# Substitutions in a minibinder against phosphoglycolate phosphatase

The starting design was a 69-residue minibinder that sat with its first and third helices against a largely helical surface of phosphoglycolate phosphatase from *Sulfobacillus thermosulfidooxidans*. All structures were computed, so every effect on binding is a prediction rather than a measurement.

Target sequence: MPRYSVVLCDLDGTLSDPKVGITRSVQYALRKMALPSVPKCDELTSFIGPPLHESFIRYGLTEAEAWRAVSYYREYFAVHGLYENDLYPHVKATLERLAHDGVALWLATSKPTGFSEQILDFFGLRPLFTGVVGSEFDGRRSRKVDVLQHIIEQTPGVSRELFLMVGDHEQDILAASTWHMDSVAVEYGYGSPTALYKACPTYLVKQFDEIYPIVKG

Starting binder sequence: MIPYNNLTDSQKSNLVEVIFFAVMVPPELRATEEGWKAKVREMVNRYPGATDEDVEEVAAKVREKLEKR

Predicted structure:
């Protein structure tokens, strides 16, 4: 029996590198907001991981402006940005092995559920997943703790010791801690290394395939 | 922009969702039928080859979402 029977994976910065898609969508939104200066994509990677509305707030927009920016962002993302990403090395093969071994895979993301499902379809990963949980378009369930709560509600009778949360951002690790789950921090994503280490992940990995022996125990 | 007829069914469904959200965020757009329908036309017409029939089809789907709310 594997040590963990339910593996929860973040998407952006964990399974796929969404830099091009996300940052181009942010640039599009900032142009539509008629802001005088639009940063280069390399200057916008802080938008990768956290809920999008919160990221526009941190950028300096008001609540209402941030929702308009999210609306503009989605204009580009829904047609172009959604497909402007690549899987990290070994991701597909590792997920296939875990699913073959009977491990239940869940996507746990701040990204809207519908977009997330389409990204998994784009990479041919959707059949490997038991479930996909993201946010609603109106911002409900955008916090990782709420996403994990939703998954817990859909997995009654599974002990928390059997769950493993895999993510690249401190919000993933802290959300897992809130729900008494073990966690894996992937070091190749977009989260701050300092914040990631301070969140006290159970495991640290440099490549996604390193989770396989962890899951097996 | 790719031609409208090259959008997949999923991309067309995404467009409906995006327009619905766009008209829900600023209250002035959803205040009148003219307002939100203008947004539908603007967004659909960004795609080469989009017809008035395409605009009306998307508008019908957005209307359905507005009424369900």
């Amino acid at each position: 029996m594997p040590r963990y029977s339910v593996v929860l994976c973040d998407l952006d910065g964990t399974l796929s590198d969404p830099k091009v898609g996300i940052t181009r969508s942010v640039q599009y939104a900032l142009r539509k907001m008629a802001l005088p200066s639009v940063p280069k994509c390399d200057e916008l990677t802080s938008f990768i991981g956290p809920p999008l509305h919160e990221s526009f707030i941190r950028y300096g927009l008001t609540e209402a402006e941030a929702w308009r920016a999210v609306s503009y962002y989605r204009e580009y993302f829904a047609v172009h940005g959604l497909y402007e990403n690549d899987l990290y090395p070994h991701v597909k093969a590792t997920l296939e092995r875990l699913a073959h071994d009977g491990v239940a895979l869940w996507l746990a993301t701040s990204k809207p559920t519908g977009f997330s499902e389409q990204i998994l379809d784009f990479f041919g990963l959707r059949p490997l997943f038991t479930g996909v949980v993201g946010s609603e378009f109106d911002g409900r369930r955008s916090r990782k703790v709420d996403v994990l709560q939703h998954i817990i509600e859909q997995t009654p009778g599974v002990s928390r010791e059997l769950f493993l949360m895999v993510g690249d951002h401190e919000q993933d690790i802290l959300a897992a801690s809130t729900w008494h789950m073990d966690s894996v921090a992937v070091e190749y994503g977009y989260g701050s290394p300092t914040a990631l280490y301070k969140a006290c992940p159970t495991y640290l990995v440099k490549q996604f395939d390193e989770i396989y022996p962890i899951v097996k125990g | 922009m790719i031609p409208y007829n090259n959008l997949t069914d999923s991309q067309k469904s995404n467009l409906v969702e995006v327009i619905f959200f766009a008209v829900m965020v600023p209250p002035e757009l959803r205040a009148t039928e003219e307002g939100w329908k203008a947004k539908v036309r603007e967004m659909v017409n960004r795609y080469p080859g989009a017809t008035d029939e395409d605009v009306e089809e998307v508008a019908a789907k957005v209307r359905e979402k507005l009424e369900k709310r």

Along binder helix 1, Q11, N14 and E17 lay near target Y83, Q118 and F137, while V18, F21 and V25 followed the target helix from W67 to E75. From helix 3, K39, M43 and R46 converged on target E75. Each mutant was made from, and compared with, the best design so far, called the reference.

## E42H

Binder E42, in helix 3, grazed target K32. Carrying E42H, the binder was predicted to be weaker than the reference. It could not be placed reliably on the target, but the loss of a negative charge near the lysine may have contributed.

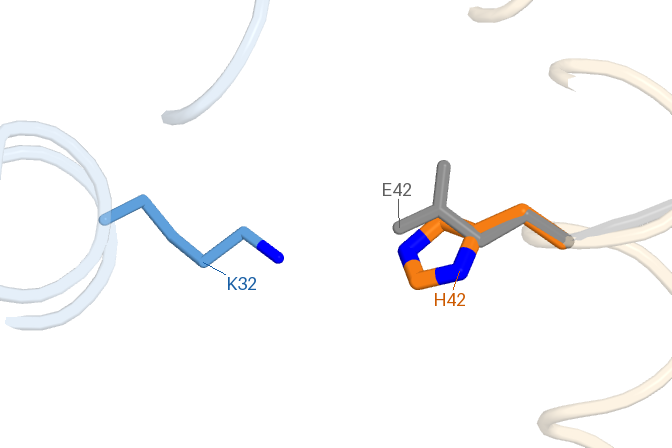
E42H overlaid on the earlier pose near target K32, with the old side chain gray, the new one orange and target residues blue. Only one of the repeated predictions is pictured each time, with dashes for its possible hydrogen bonds; the description keeps to bonds found in a majority of the models.

## E42M

The same glutamate beside target K32 next became methionine. As modeled, this appeared to impair binding severely. Again no dependable pose emerged. Both replacements removed a carboxylate, suggesting that charge mattered here despite the scant contact.

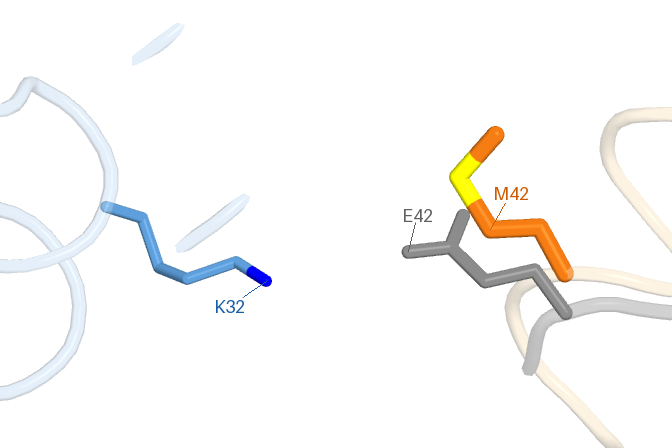
E42M beside target K32.

## N14A

In helix 1, binder N14 touched target F115 and hydrogen-bonded to Q118 and the A78 backbone. With N14A included, the binder was expected to underperform the reference. Its placement was uncertain, but a methyl side chain cannot form the amide's hydrogen bonds, a likely cost.

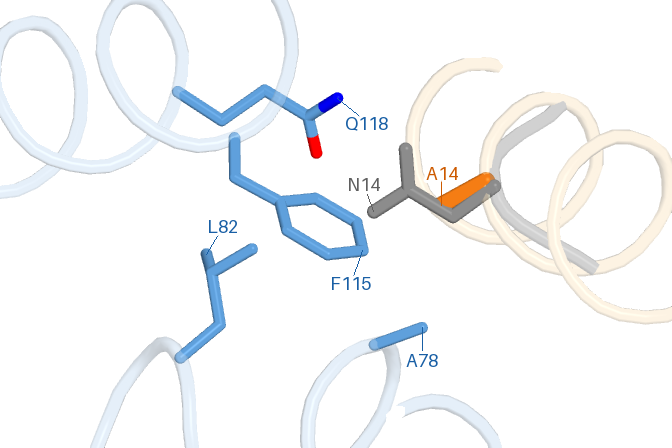
N14A overlaid on the earlier pose, with target A78, L82, F115 and Q118.

## Q11M

Binder Q11, in helix 1, rested against target Y83. Q11M left the design a stronger predicted binder, and it became the reference. Methionine reached both Y83 and Q118, perhaps because a flexible, nonpolar chain suited that surface. Nearby, binder N14 traded target F115 for G114 and F137, gaining a hydrogen bond to the G114 backbone.

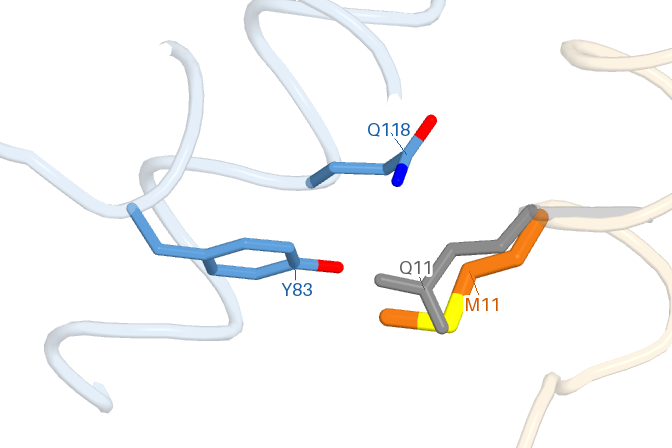
Q11M with target Y83 and Q118, the old binder overlaid on the new pose.

## E28D

Binder E28, in helix 2, had no persistent contact with the target. Predicted binding after E28D was greatly improved, and the substitution was carried forward with Q11M. The shorter aspartate found no steady partner either, so the contacts did not explain the gain.

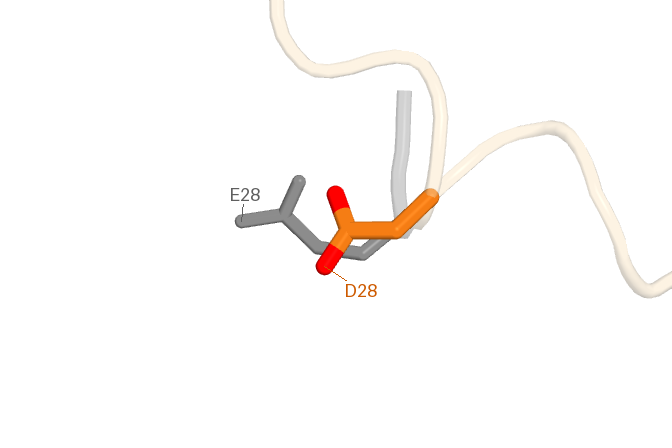
E28D, with no target residue close enough to draw.

## E17G

Binder E17, in helix 1, lay against target loop residue F137. After E17G, the binder showed a large loss in computed affinity. Glycine scarcely reached F137, and binder N14 lost that ring as V18 gained it. Lost side-chain packing and glycine's poor helix propensity were both plausible causes.

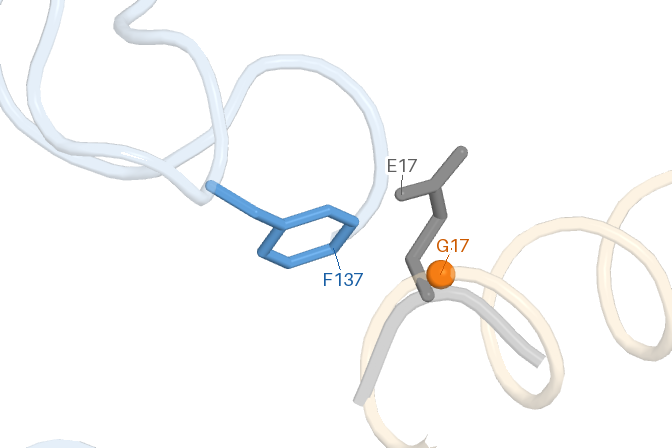
E17G beside target F137.

## M43H

Binder M43, in helix 3, leaned on target E75. Carrying M43H, the binder was predicted to be far weaker than the reference. Histidine kept the contact and added a hydrogen bond to E75, but the pose shifted, rearranging the contacts of binder M1 and I2. The rigid ring may have fitted less readily than methionine.

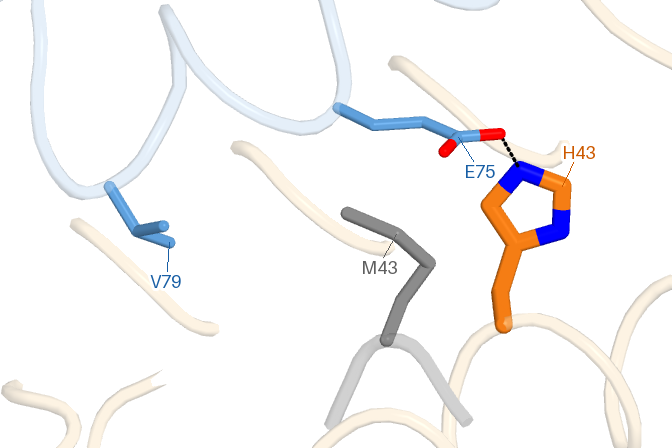
M43H with target E75 and V79.

## M43R

Arginine next replaced the same methionine against target E75. In the model, this appeared to impair binding greatly. Although the charges were complementary, no reliable pose resulted. Together with M43H, this suggested a preference for a flexible, nonpolar side chain at position 43.

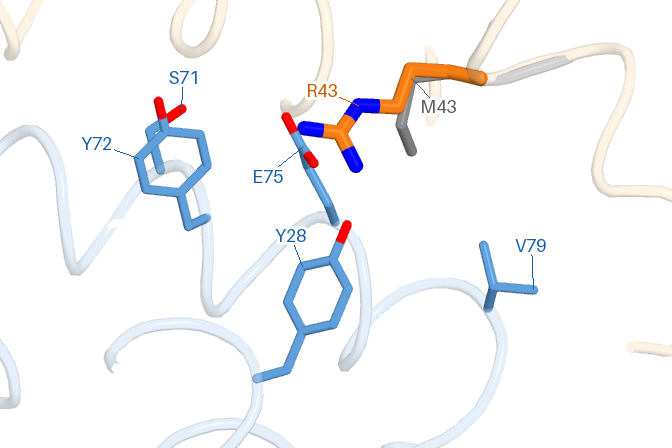
M43R overlaid on the earlier pose, with target Y28, S71, Y72, E75 and V79.

## M11L

In the reference, binder M11 in helix 1 contacted target Q118. With M11L included, the binder was expected to fall short of the reference. Leucine still met Q118, but binder N14 lost target F137. Hydrophobicity alone seemed insufficient, and methionine's longer, unbranched shape may have mattered.

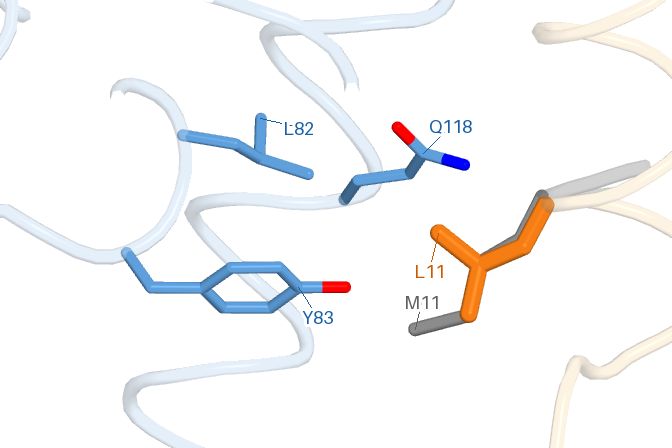
M11L with target L82, Y83 and Q118.

## P26N

Binder P26, in the loop after helix 1, made no lasting target contact. P26N left the design a stronger binder by prediction, and it joined Q11M/E28D in the reference. Asparagine only brushed target Y72, which hardly accounted for the gain. Removing proline's backbone constraint may have let the loop settle.

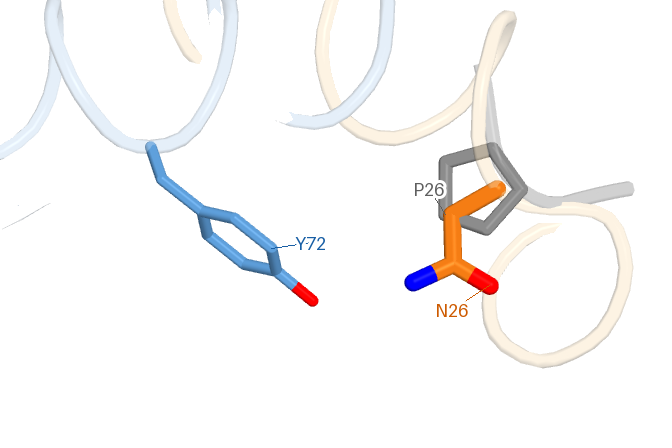
P26N beside target Y72.

## F21I

Binder F21, in helix 1, nestled among target W67, V70, S71, R74 and D138. Computed binding after F21I was sharply reduced. Isoleucine retained just a glancing contact with R74, suggesting that a shorter, branched side chain could not cover the surface spanned by the ring.

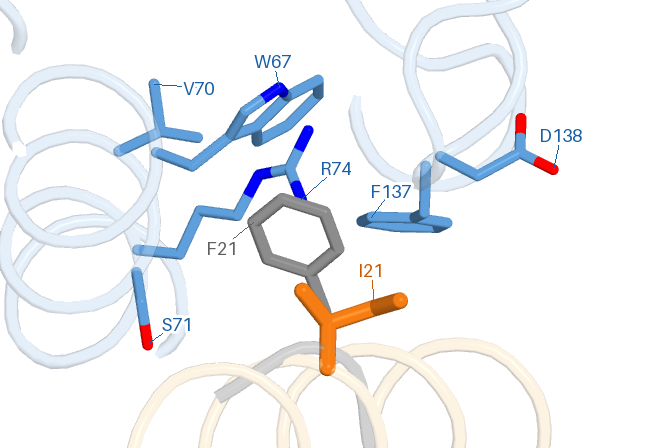
F21I with target W67, V70, S71, R74, F137 and D138.

## R46G

Binder R46, in helix 3, formed a salt bridge with target E75, hydrogen-bonded to Y28 and touched V79, while lying near the like-charged K32. After R46G, the binder showed a loss in predicted affinity. Glycine held none of these contacts, whose value had apparently exceeded any repulsion from K32.

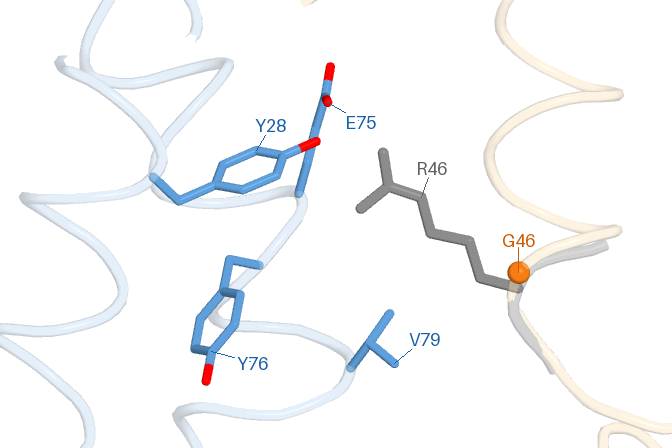
R46G with target Y28, E75, Y76 and V79.

## E17W

Binder E17 still rested on target F137. Carrying E17W, the binder was predicted to be about as strong as the reference, and glutamate was retained. Tryptophan also lay against F137. Considered with E17G, this suggested that having a side chain to meet the ring mattered more than its charge.

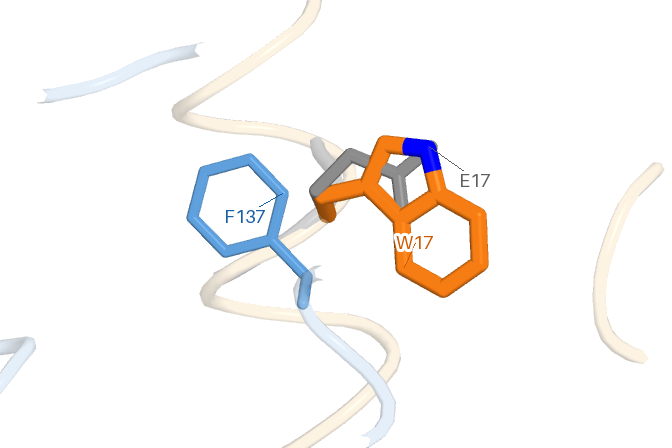
E17W beside target F137.

## F21N

Asparagine replaced the binder's F21 ring, which lay across target W67, R74 and their neighbors. The modeled substitution appeared to impair binding. The binder adopted a different pose, with N21 against target Y197, perhaps because a small polar residue could not hold the original site.

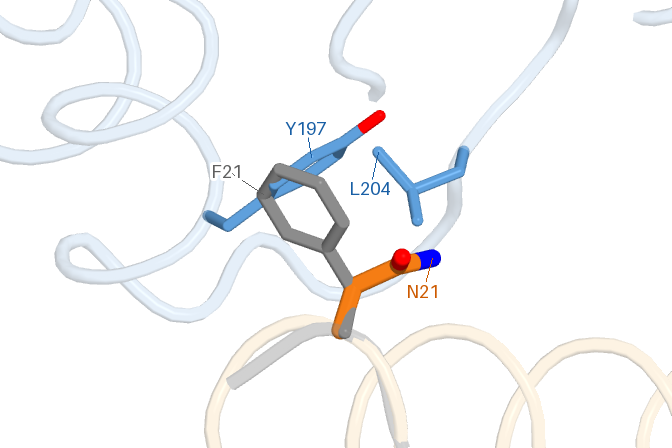
F21N with target Y197 and L204, the old binder overlaid on the new pose.

## V18L

Binder V18, in helix 1, fitted against target R74 and F115. With V18L included, the binder was expected to trail the reference by a wide margin. Leucine kept these partners and added F137, but binder R46 lost target V79. The extra bulk may have disturbed the seating of helix 3.

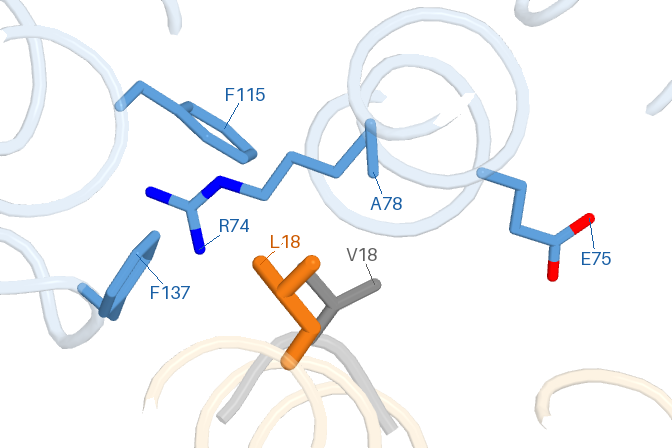
V18L with target R74, E75, A78, F115 and F137.

## I2L

Binder I2, in the N-terminal loop, lay on target Y83. I2L left the design a roughly equal predicted binder and was not kept. Leucine only skimmed Y83, suggesting that close packing there contributed little.

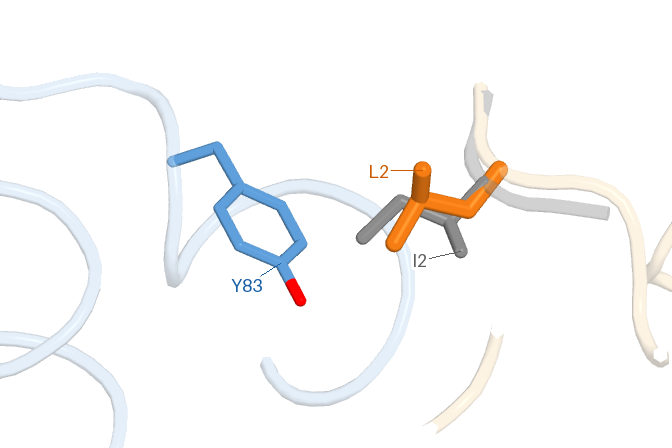
I2L beside target Y83.

## A22H

Binder A22, in helix 1, made faint contact with target S71. Predicted binding after A22H was greatly reduced. Histidine pressed against target S71, Y72 and E75 and hydrogen-bonded to S71 and E75, while binder F21 lost target V70. Crowding beside F21, or the cost of burying polar groups, may have outweighed the new bonds.

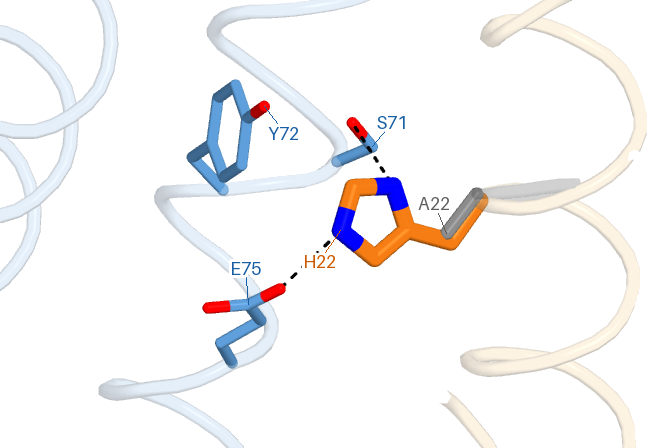
A22H with target S71, Y72 and E75.

## F21D

Aspartate replaced binder F21, whose partners included target W67, V70 and the positively charged R74. After F21D, the binder showed a large loss in modeled affinity. Aspartate formed a salt bridge with R74 but gave up the ring's other contacts. An ion pair apparently could not replace broad aromatic packing.

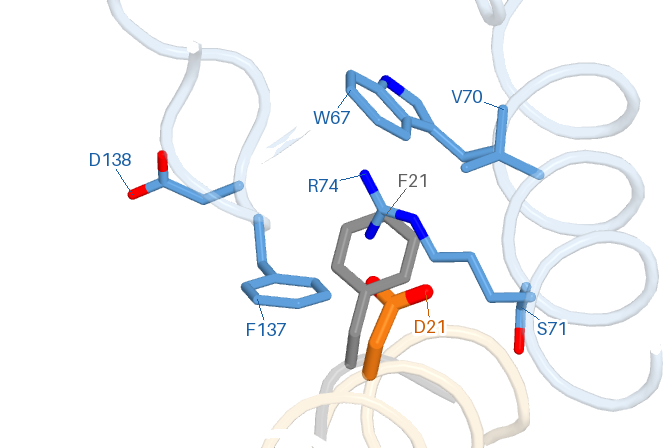
F21D with target W67, V70, S71, R74, F137 and D138.

## Q11M/P26N/E28D and the target's preferences

The best design overall carried Q11M/P26N/E28D. It had a confidently modeled interface and was predicted to bind far better than the starting design.

Final binder sequence: MIPYNNLTDSMKSNLVEVIFFAVMVNPDLRATEEGWKAKVREMVNRYPGATDEDVEEVAAKVREKLEKR

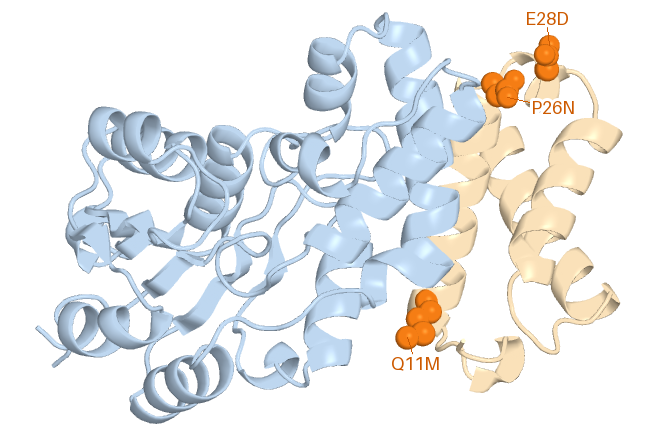
The final complex, with the target pale blue, the binder pale orange and side chains that differ from the start as orange spheres.

On binder helix 1, the predictions favored an aromatic ring at 21 against the target's W67 to R74 surface, flanked by compact residues at 18 and 22. They also favored methionine at 11 and a hydrogen-bonding asparagine at 14, both near target Q118, and a side chain at 17 able to reach target F137. On helix 3, they favored glutamate at 42, methionine at 43, and arginine at 46 to engage target E75 and Y28. Outside the main interface, binder N26 and D28 were preferred for reasons the contacts left unclear.

The predictions disfavored glycine at 17 or 46, loss of the ring at 21, added bulk at 18 or 22, and histidine or arginine at 43. New hydrogen bonds or salt bridges did not improve predicted binding when they came at the expense of the fit around binder F21 and M43.